# Matching a helical minibinder to the charged surface of OE_4661R

This site on UPF0146 protein OE_4661R from Halobacterium salinarum poses a problem of mixed chemistry. Acidic residues, arginines and small hydrophobic patches share a surface made largely of loops, so a binder has to complement both kinds of charge while covering the nonpolar parts. All structures and binding changes here were predicted computationally, and none was confirmed by measurement.

Target sequence: MTQPPTVAAVLAAHSRVVEVGIGARPDVAAALAERGCAVTATDIEACTVPETVRFVRDDVTDPERAVYEAADAVYALRCPPELQRAVVDVAGAVGAACYLTTLGGEPVVVPVSERRTVASGALFVARDA

Starting 70-residue minibinder: QNFAGLSPAEMQTLQDIATLFKYLVYGLRRKTDLSDAQIAAIVEKELIHKFPRFDPELIKRFVEENISKQ

The binder made most of its contacts through helix 1. Its Asp16 paired with target Arg78, its Thr19, Leu20 and Tyr23 covered nonpolar residues, and its Lys22, Tyr26 and Arg30 faced acidic ones. From helix 2, Lys50 reached target Glu82 and Glu106. Each mutant was built on, and compared with, the working design, meaning the best one so far.

## Helix 1 and the target's charged loops

Once R30Q was introduced, predicted binding stayed about the same. Binder Arg30 had formed a salt bridge with target Asp59, whereas glutamine found no lasting partner. That bridge apparently contributed little, and the mutation was not kept.

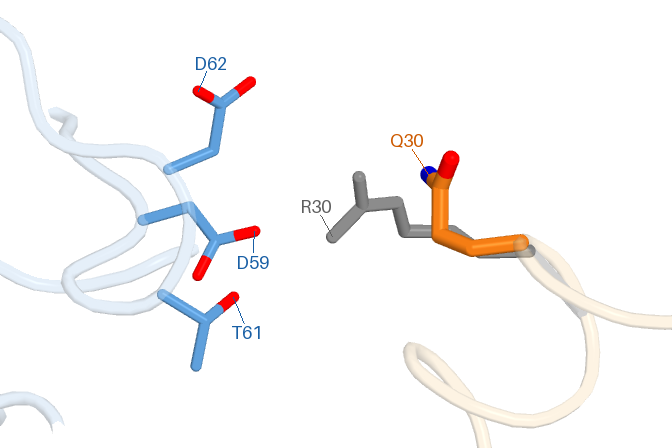
R30Q near target Asp59, Thr61 and Asp62, with the old side chain in gray, the new one in orange and target residues in blue. In every panel, a dashed line is a polar contact in that particular model; the text follows the consensus of the predictions, so the two can differ.

When Q12D/T19Q/K22N was applied, the modelled interaction was roughly unchanged. Binder Gln12 had rested against target Arg78, while Asp12 formed salt bridges with Arg25 and Arg78. Position 19 traded packing on target Pro80 for a hydrogen bond to the Gly21 backbone. Binder Asn22 hydrogen-bonded to target Glu45 but lost lysine's salt bridges to Asp43 and Glu45. Gains and losses may have cancelled, and the starting sequence remained the working design.

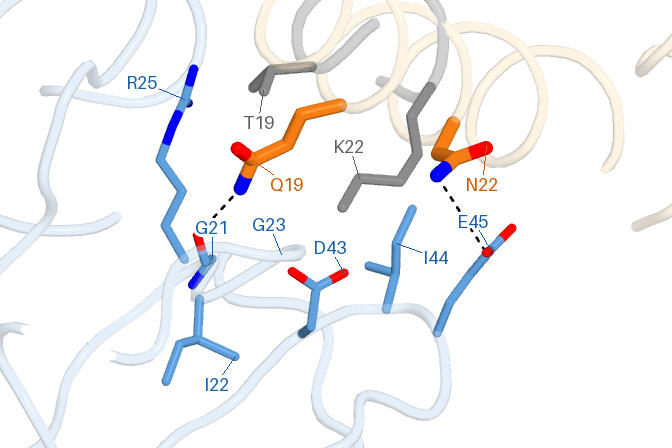
K22N and T19Q, shown with target residues including Gly21, Arg25, Asp43 and Glu45.

Consider K22H, which made predicted binding far worse. Binder Lys22 had lain against target Ile44 and Glu45 while pairing with Asp43 and Glu45. The mutant could not be placed reliably, but a shorter, mostly neutral histidine would plausibly serve those acids poorly.

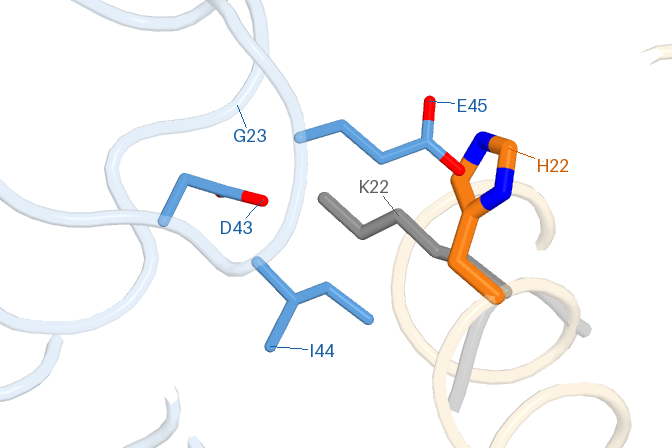
K22H beside target Gly23, Asp43, Ile44 and Glu45.

For K31E, the computed effect on binding was unfavorable. Binder Lys31 had no persistent contact with the target, and the mutant's pose was uncertain, so the contacts do not explain the loss.

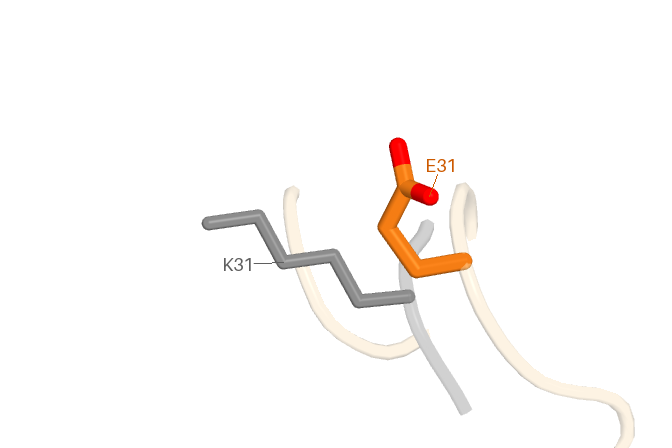
K31E, with no target residue close enough to draw.

Against the target, Y26H was predicted to perform worse than the working design. Binder Tyr26 had packed against target Ile44 and Asp59 and hydrogen-bonded to the latter. No trustworthy pose emerged with histidine, whose smaller ring may be unable to do both jobs.

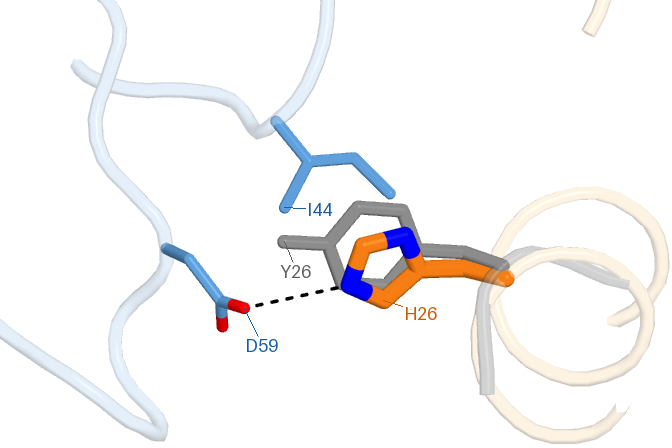
Y26H beside target Ile44 and Asp59.

In the model, R30Y left the binder far worse at binding. It removed the arginine that paired with target Asp59 and gave no dependable pose. Since glutamine had lost the same bridge harmlessly, the bulky ring is a likelier cause than the missing charge. None of these mutations was carried forward.

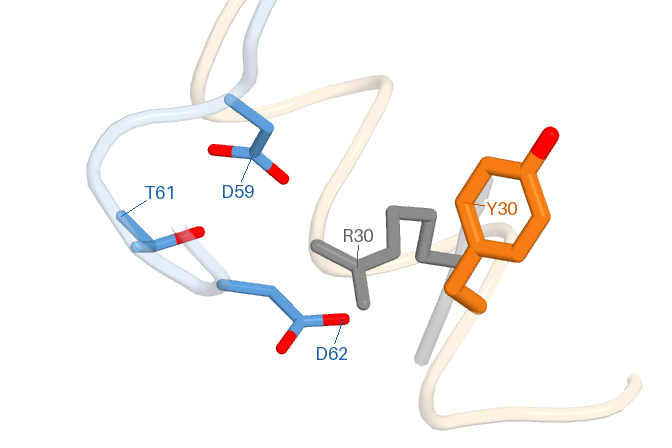
R30Y near target Asp59, Thr61 and Asp62.

## Around target Arg25, Arg78 and Glu82

Once Q12E/Q15E/L20V was introduced, the predicted interaction strengthened greatly, and this became the working design. Binder Gln15 had lacked a steady partner, but Glu15 formed a salt bridge with target Arg25. Binder Glu12 only grazed target Arg78, where glutamine had packed, and Val20 brushed target Leu103, whereas leucine had sat on Pro80.

Elsewhere, binder Gln70 gained a hydrogen bond to target Glu45, and binder Glu46 no longer lay near the like charge of target Glu82. Better charge matching is a reasonable explanation, although no mutant separated the three mutations.

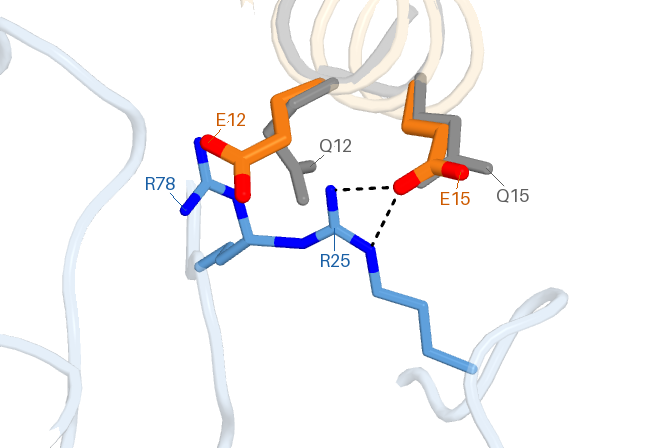
Q12E and Q15E with target Arg25 and Arg78.

When K50R was applied on helix 2, modelled binding strengthened slightly, and the mutation was kept. Arginine made the same salt bridges to target Glu82 and Glu106 as lysine, and its broader charged group may span them more comfortably. The bridge from binder Arg30 to target Asp59, seen in the starting design, also reappeared.

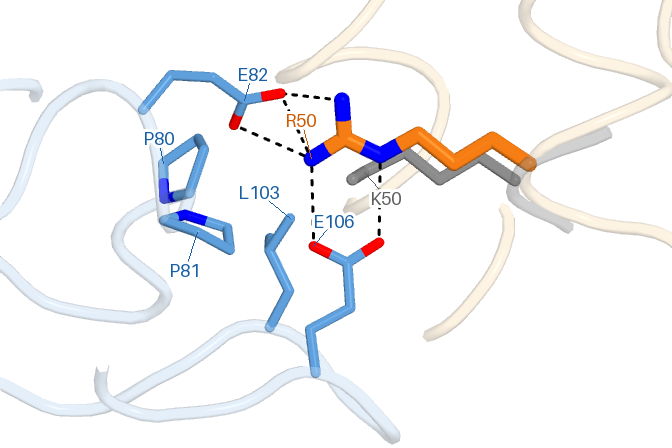
K50R among target Pro80, Pro81, Glu82, Leu103 and Glu106.

## The binding face of helix 1 and the flanking loops

Next came K22L, which sharply worsened predicted binding. Leucine still touched target Glu45 but gave up lysine's salt bridge to Asp43 and its packing on Ile44. Binder Asp16 also lost a hydrogen bond to the target Gly104 backbone that the working design had acquired. New salt bridges to the target's arginines did not compensate, suggesting that a nonpolar chain is not enough at position 22.

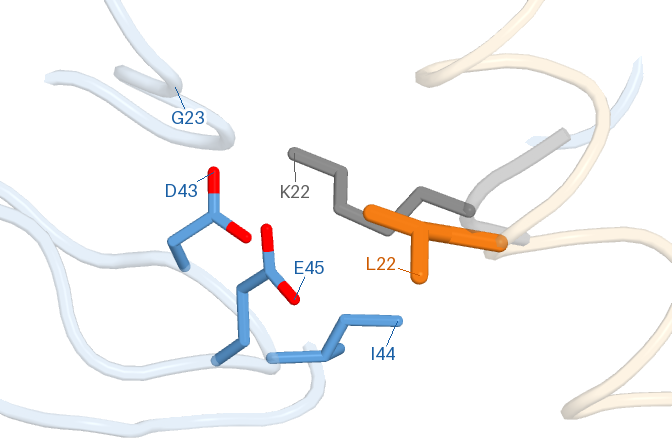
K22L beside target Gly23, Asp43, Ile44 and Glu45.

For Q1N, the prediction was essentially no effect on binding. Neither amide at the binder's N terminus held on to the target. Binder Glu12 and Asp16 gained salt bridges to target Arg78 and Arg25, respectively, without evident benefit, so the working design stood.

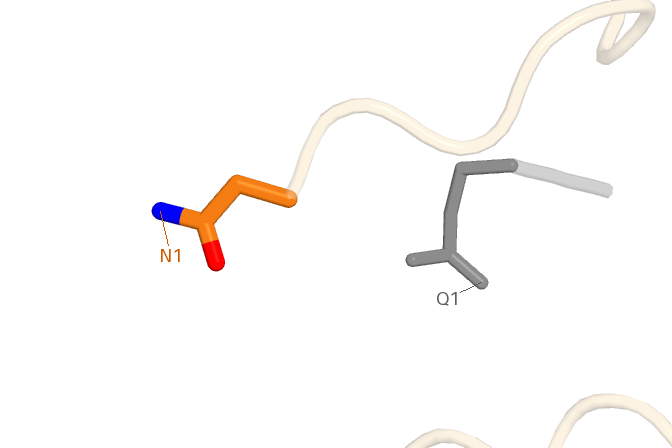
Q1N, with the old binder laid onto the new pose and no target residue near enough to draw.

Against the target, E12Y was predicted to perform far worse than the working design. Glutamate had lightly touched target Arg78, whereas tyrosine lay against Gly104. Binder Met11 gained a backbone hydrogen bond to that glycine, and binder Asp16 lost its own bond to it. The ring may have disturbed how the helix met this loop, besides removing an acid near the arginines.

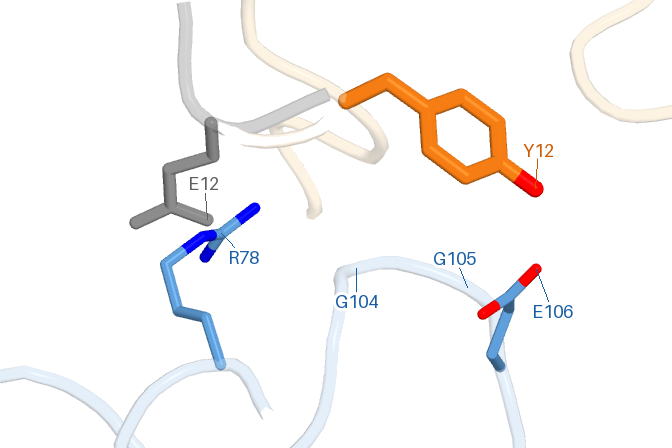
E12Y with target Arg78, Gly104, Gly105 and Glu106, the old binder laid onto the new pose.

In the model, K22R/Y26R/F54Y left the binder much poorer at binding. Binder Arg22 kept lysine's packing and paired with target Glu45 as well as Asp43. Binder Arg26 still lay against target Ile44 and Asp59, with a salt bridge replacing tyrosine's hydrogen bond, while loop position 54 stayed out of contact. These local contacts looked reasonable and do not explain the drop, though the bond from binder Asp16 to target Gly104 disappeared.

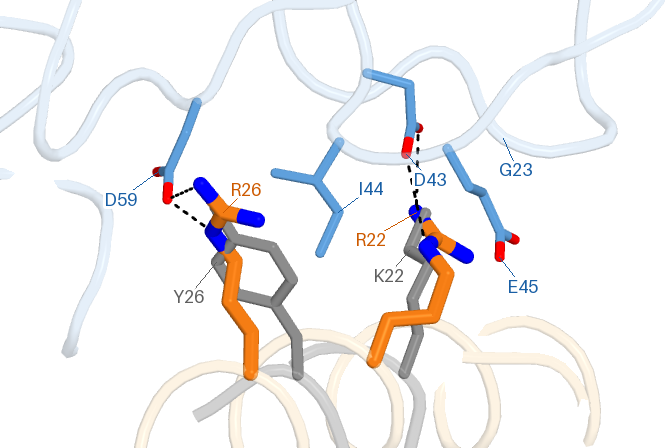
K22R and Y26R with target Gly23, Asp43, Ile44, Glu45 and Asp59.

Once Y26R/I67F/S68K was introduced, the computed interaction weakened severely. Binder Arg26 again paired with target Asp59, and loop positions 67 and 68 had no lasting target contact before or after. Extra salt bridges formed elsewhere, but binder Asp16 again let go of target Gly104.

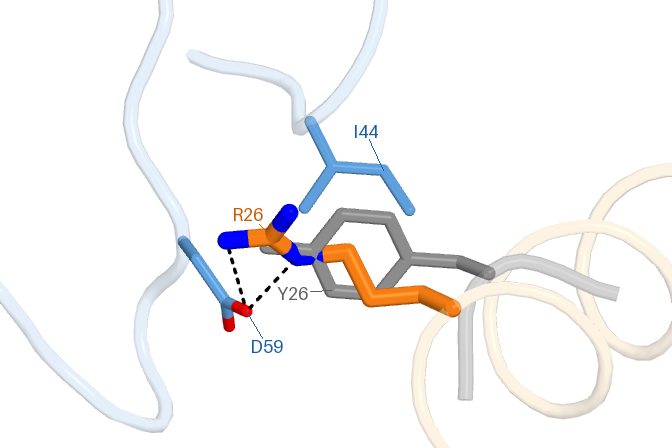
Y26R from Y26R/I67F/S68K, beside target Ile44 and Asp59.

When F3Y/Y26R/H49R was applied, expected binding fell steeply. Neither binder position 3, in a loop, nor 49, on helix 2, engaged the target in either form. Binder Arg26 bridged to target Asp59, and the bond to target Gly104 was lost once more.

All three of these mutants were set aside. Their shared Y26R is the natural suspect, although it was never tried alone. Tyrosine's rigid ring may seat the helix on target Ile44 in a way that flexible arginine cannot.

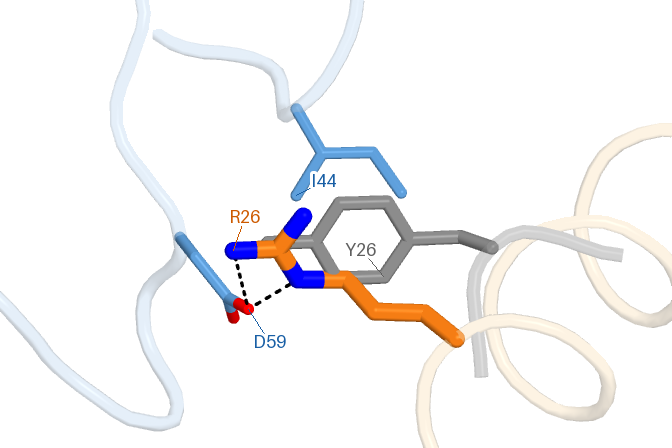
Y26R from F3Y/Y26R/H49R, beside target Ile44 and Asp59.

Consider R30H, which left predicted binding about where it was and was not adopted. Like glutamine, histidine gave up the salt bridge to target Asp59, while binder Glu12 gained one to target Arg78. Position 30 thus seemed to tolerate a neutral amide or a small ring, though not the larger tyrosine.

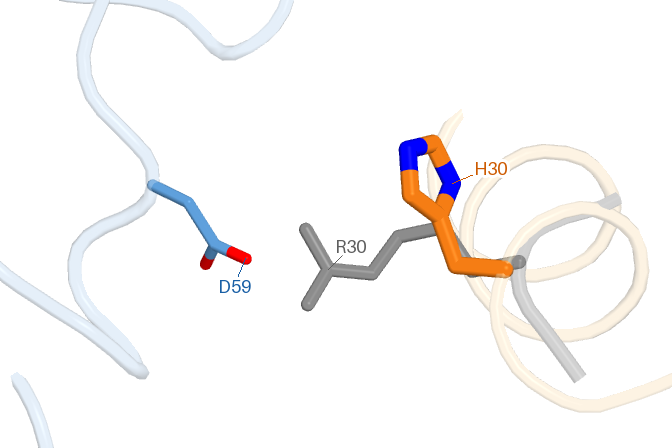
R30H near target Asp59.

## The middle of helix 1 and the surface around target Pro80

For D16Y/T19W/R50Y, the predicted effect on binding was strongly unfavorable. Binder Tyr16 packed against target Arg78, Pro80 and Leu103 but lacked aspartate's salt bridge and backbone hydrogen bond. Binder Trp19 spread well beyond threonine's contact with target Pro80, and binder Tyr50 offered only a hydrogen bond to target Glu82 in place of arginine's salt bridges.

The binder shifted, and its Tyr26 and Arg30 both left target Asp59. The added bulk probably displaced the helix while useful charges were lost, but the blame cannot be assigned to one mutation. The working design was retained.

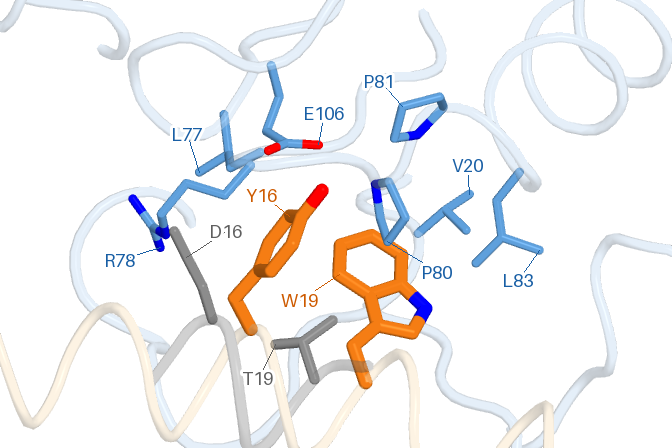
T19W and D16Y, shown with target residues including Val20, Arg78, Pro80 and Leu83.

Against the target, L24A was predicted to perform better than the working design, and it was kept. Neither leucine nor alanine at this helix 1 position made steady contact with the target, so the contacts offer no explanation. Alanine's preference for helices or a change in the binder's own packing might contribute.

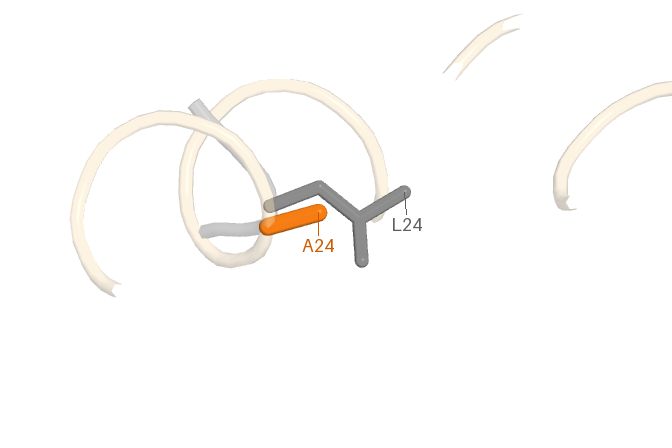
L24A, with no target residue close enough to draw.

## What this target wants from a binder

The best design overall carried Q12E/Q15E/L20V/L24A/K50R. Its predicted binding was far better than that of the start, and its interface was modelled with confidence.

Final sequence: QNFAGLSPAEMETLEDIATVFKYAVYGLRRKTDLSDAQIAAIVEKELIHRFPRFDPELIKRFVEENISKQ

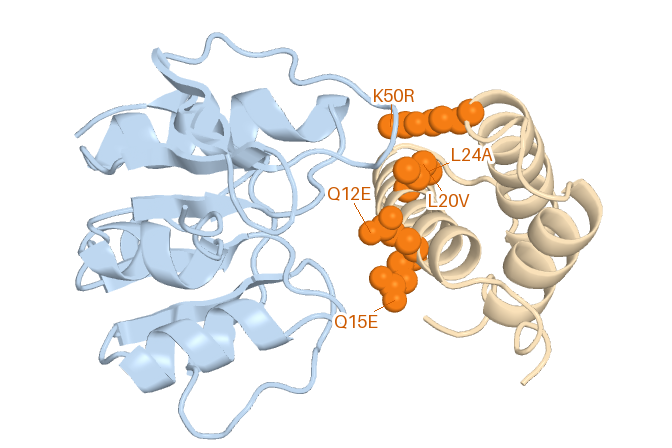
The whole final complex, with the target in pale blue, the binder in pale orange and side chains that differ from the start as orange spheres.

The predictions favor acidic side chains early in helix 1. Binder Glu12 lay against target Arg78, binder Glu15 paired with target Arg25, and binder Asp16 engaged both target Arg78 and the Gly104 backbone. Loss of that backbone bond repeatedly accompanied large drops in predicted binding, though it was not shown to cause them.

Further along, they favor lysine at binder position 22 for target Asp43, and tyrosine at 26 for target Ile44 and Asp59. Binder Thr19 on target Pro80 and binder Tyr23 on target Ile44 and Leu83 completed the packing, although neither was varied alone. On helix 2, position 50 suits a positive charge facing target Glu82 and Glu106, with arginine slightly ahead of lysine. Binder Arg30's salt bridge appeared dispensable, and alanine was preferred to leucine at 24.

The predictions argue against histidine or leucine at binder position 22, histidine and probably arginine at 26, tyrosine at 12 or 30, glutamate at 31, and large aromatics placed together at 16, 19 and 50. Extra salt bridges or broader packing did not by themselves signal a better design.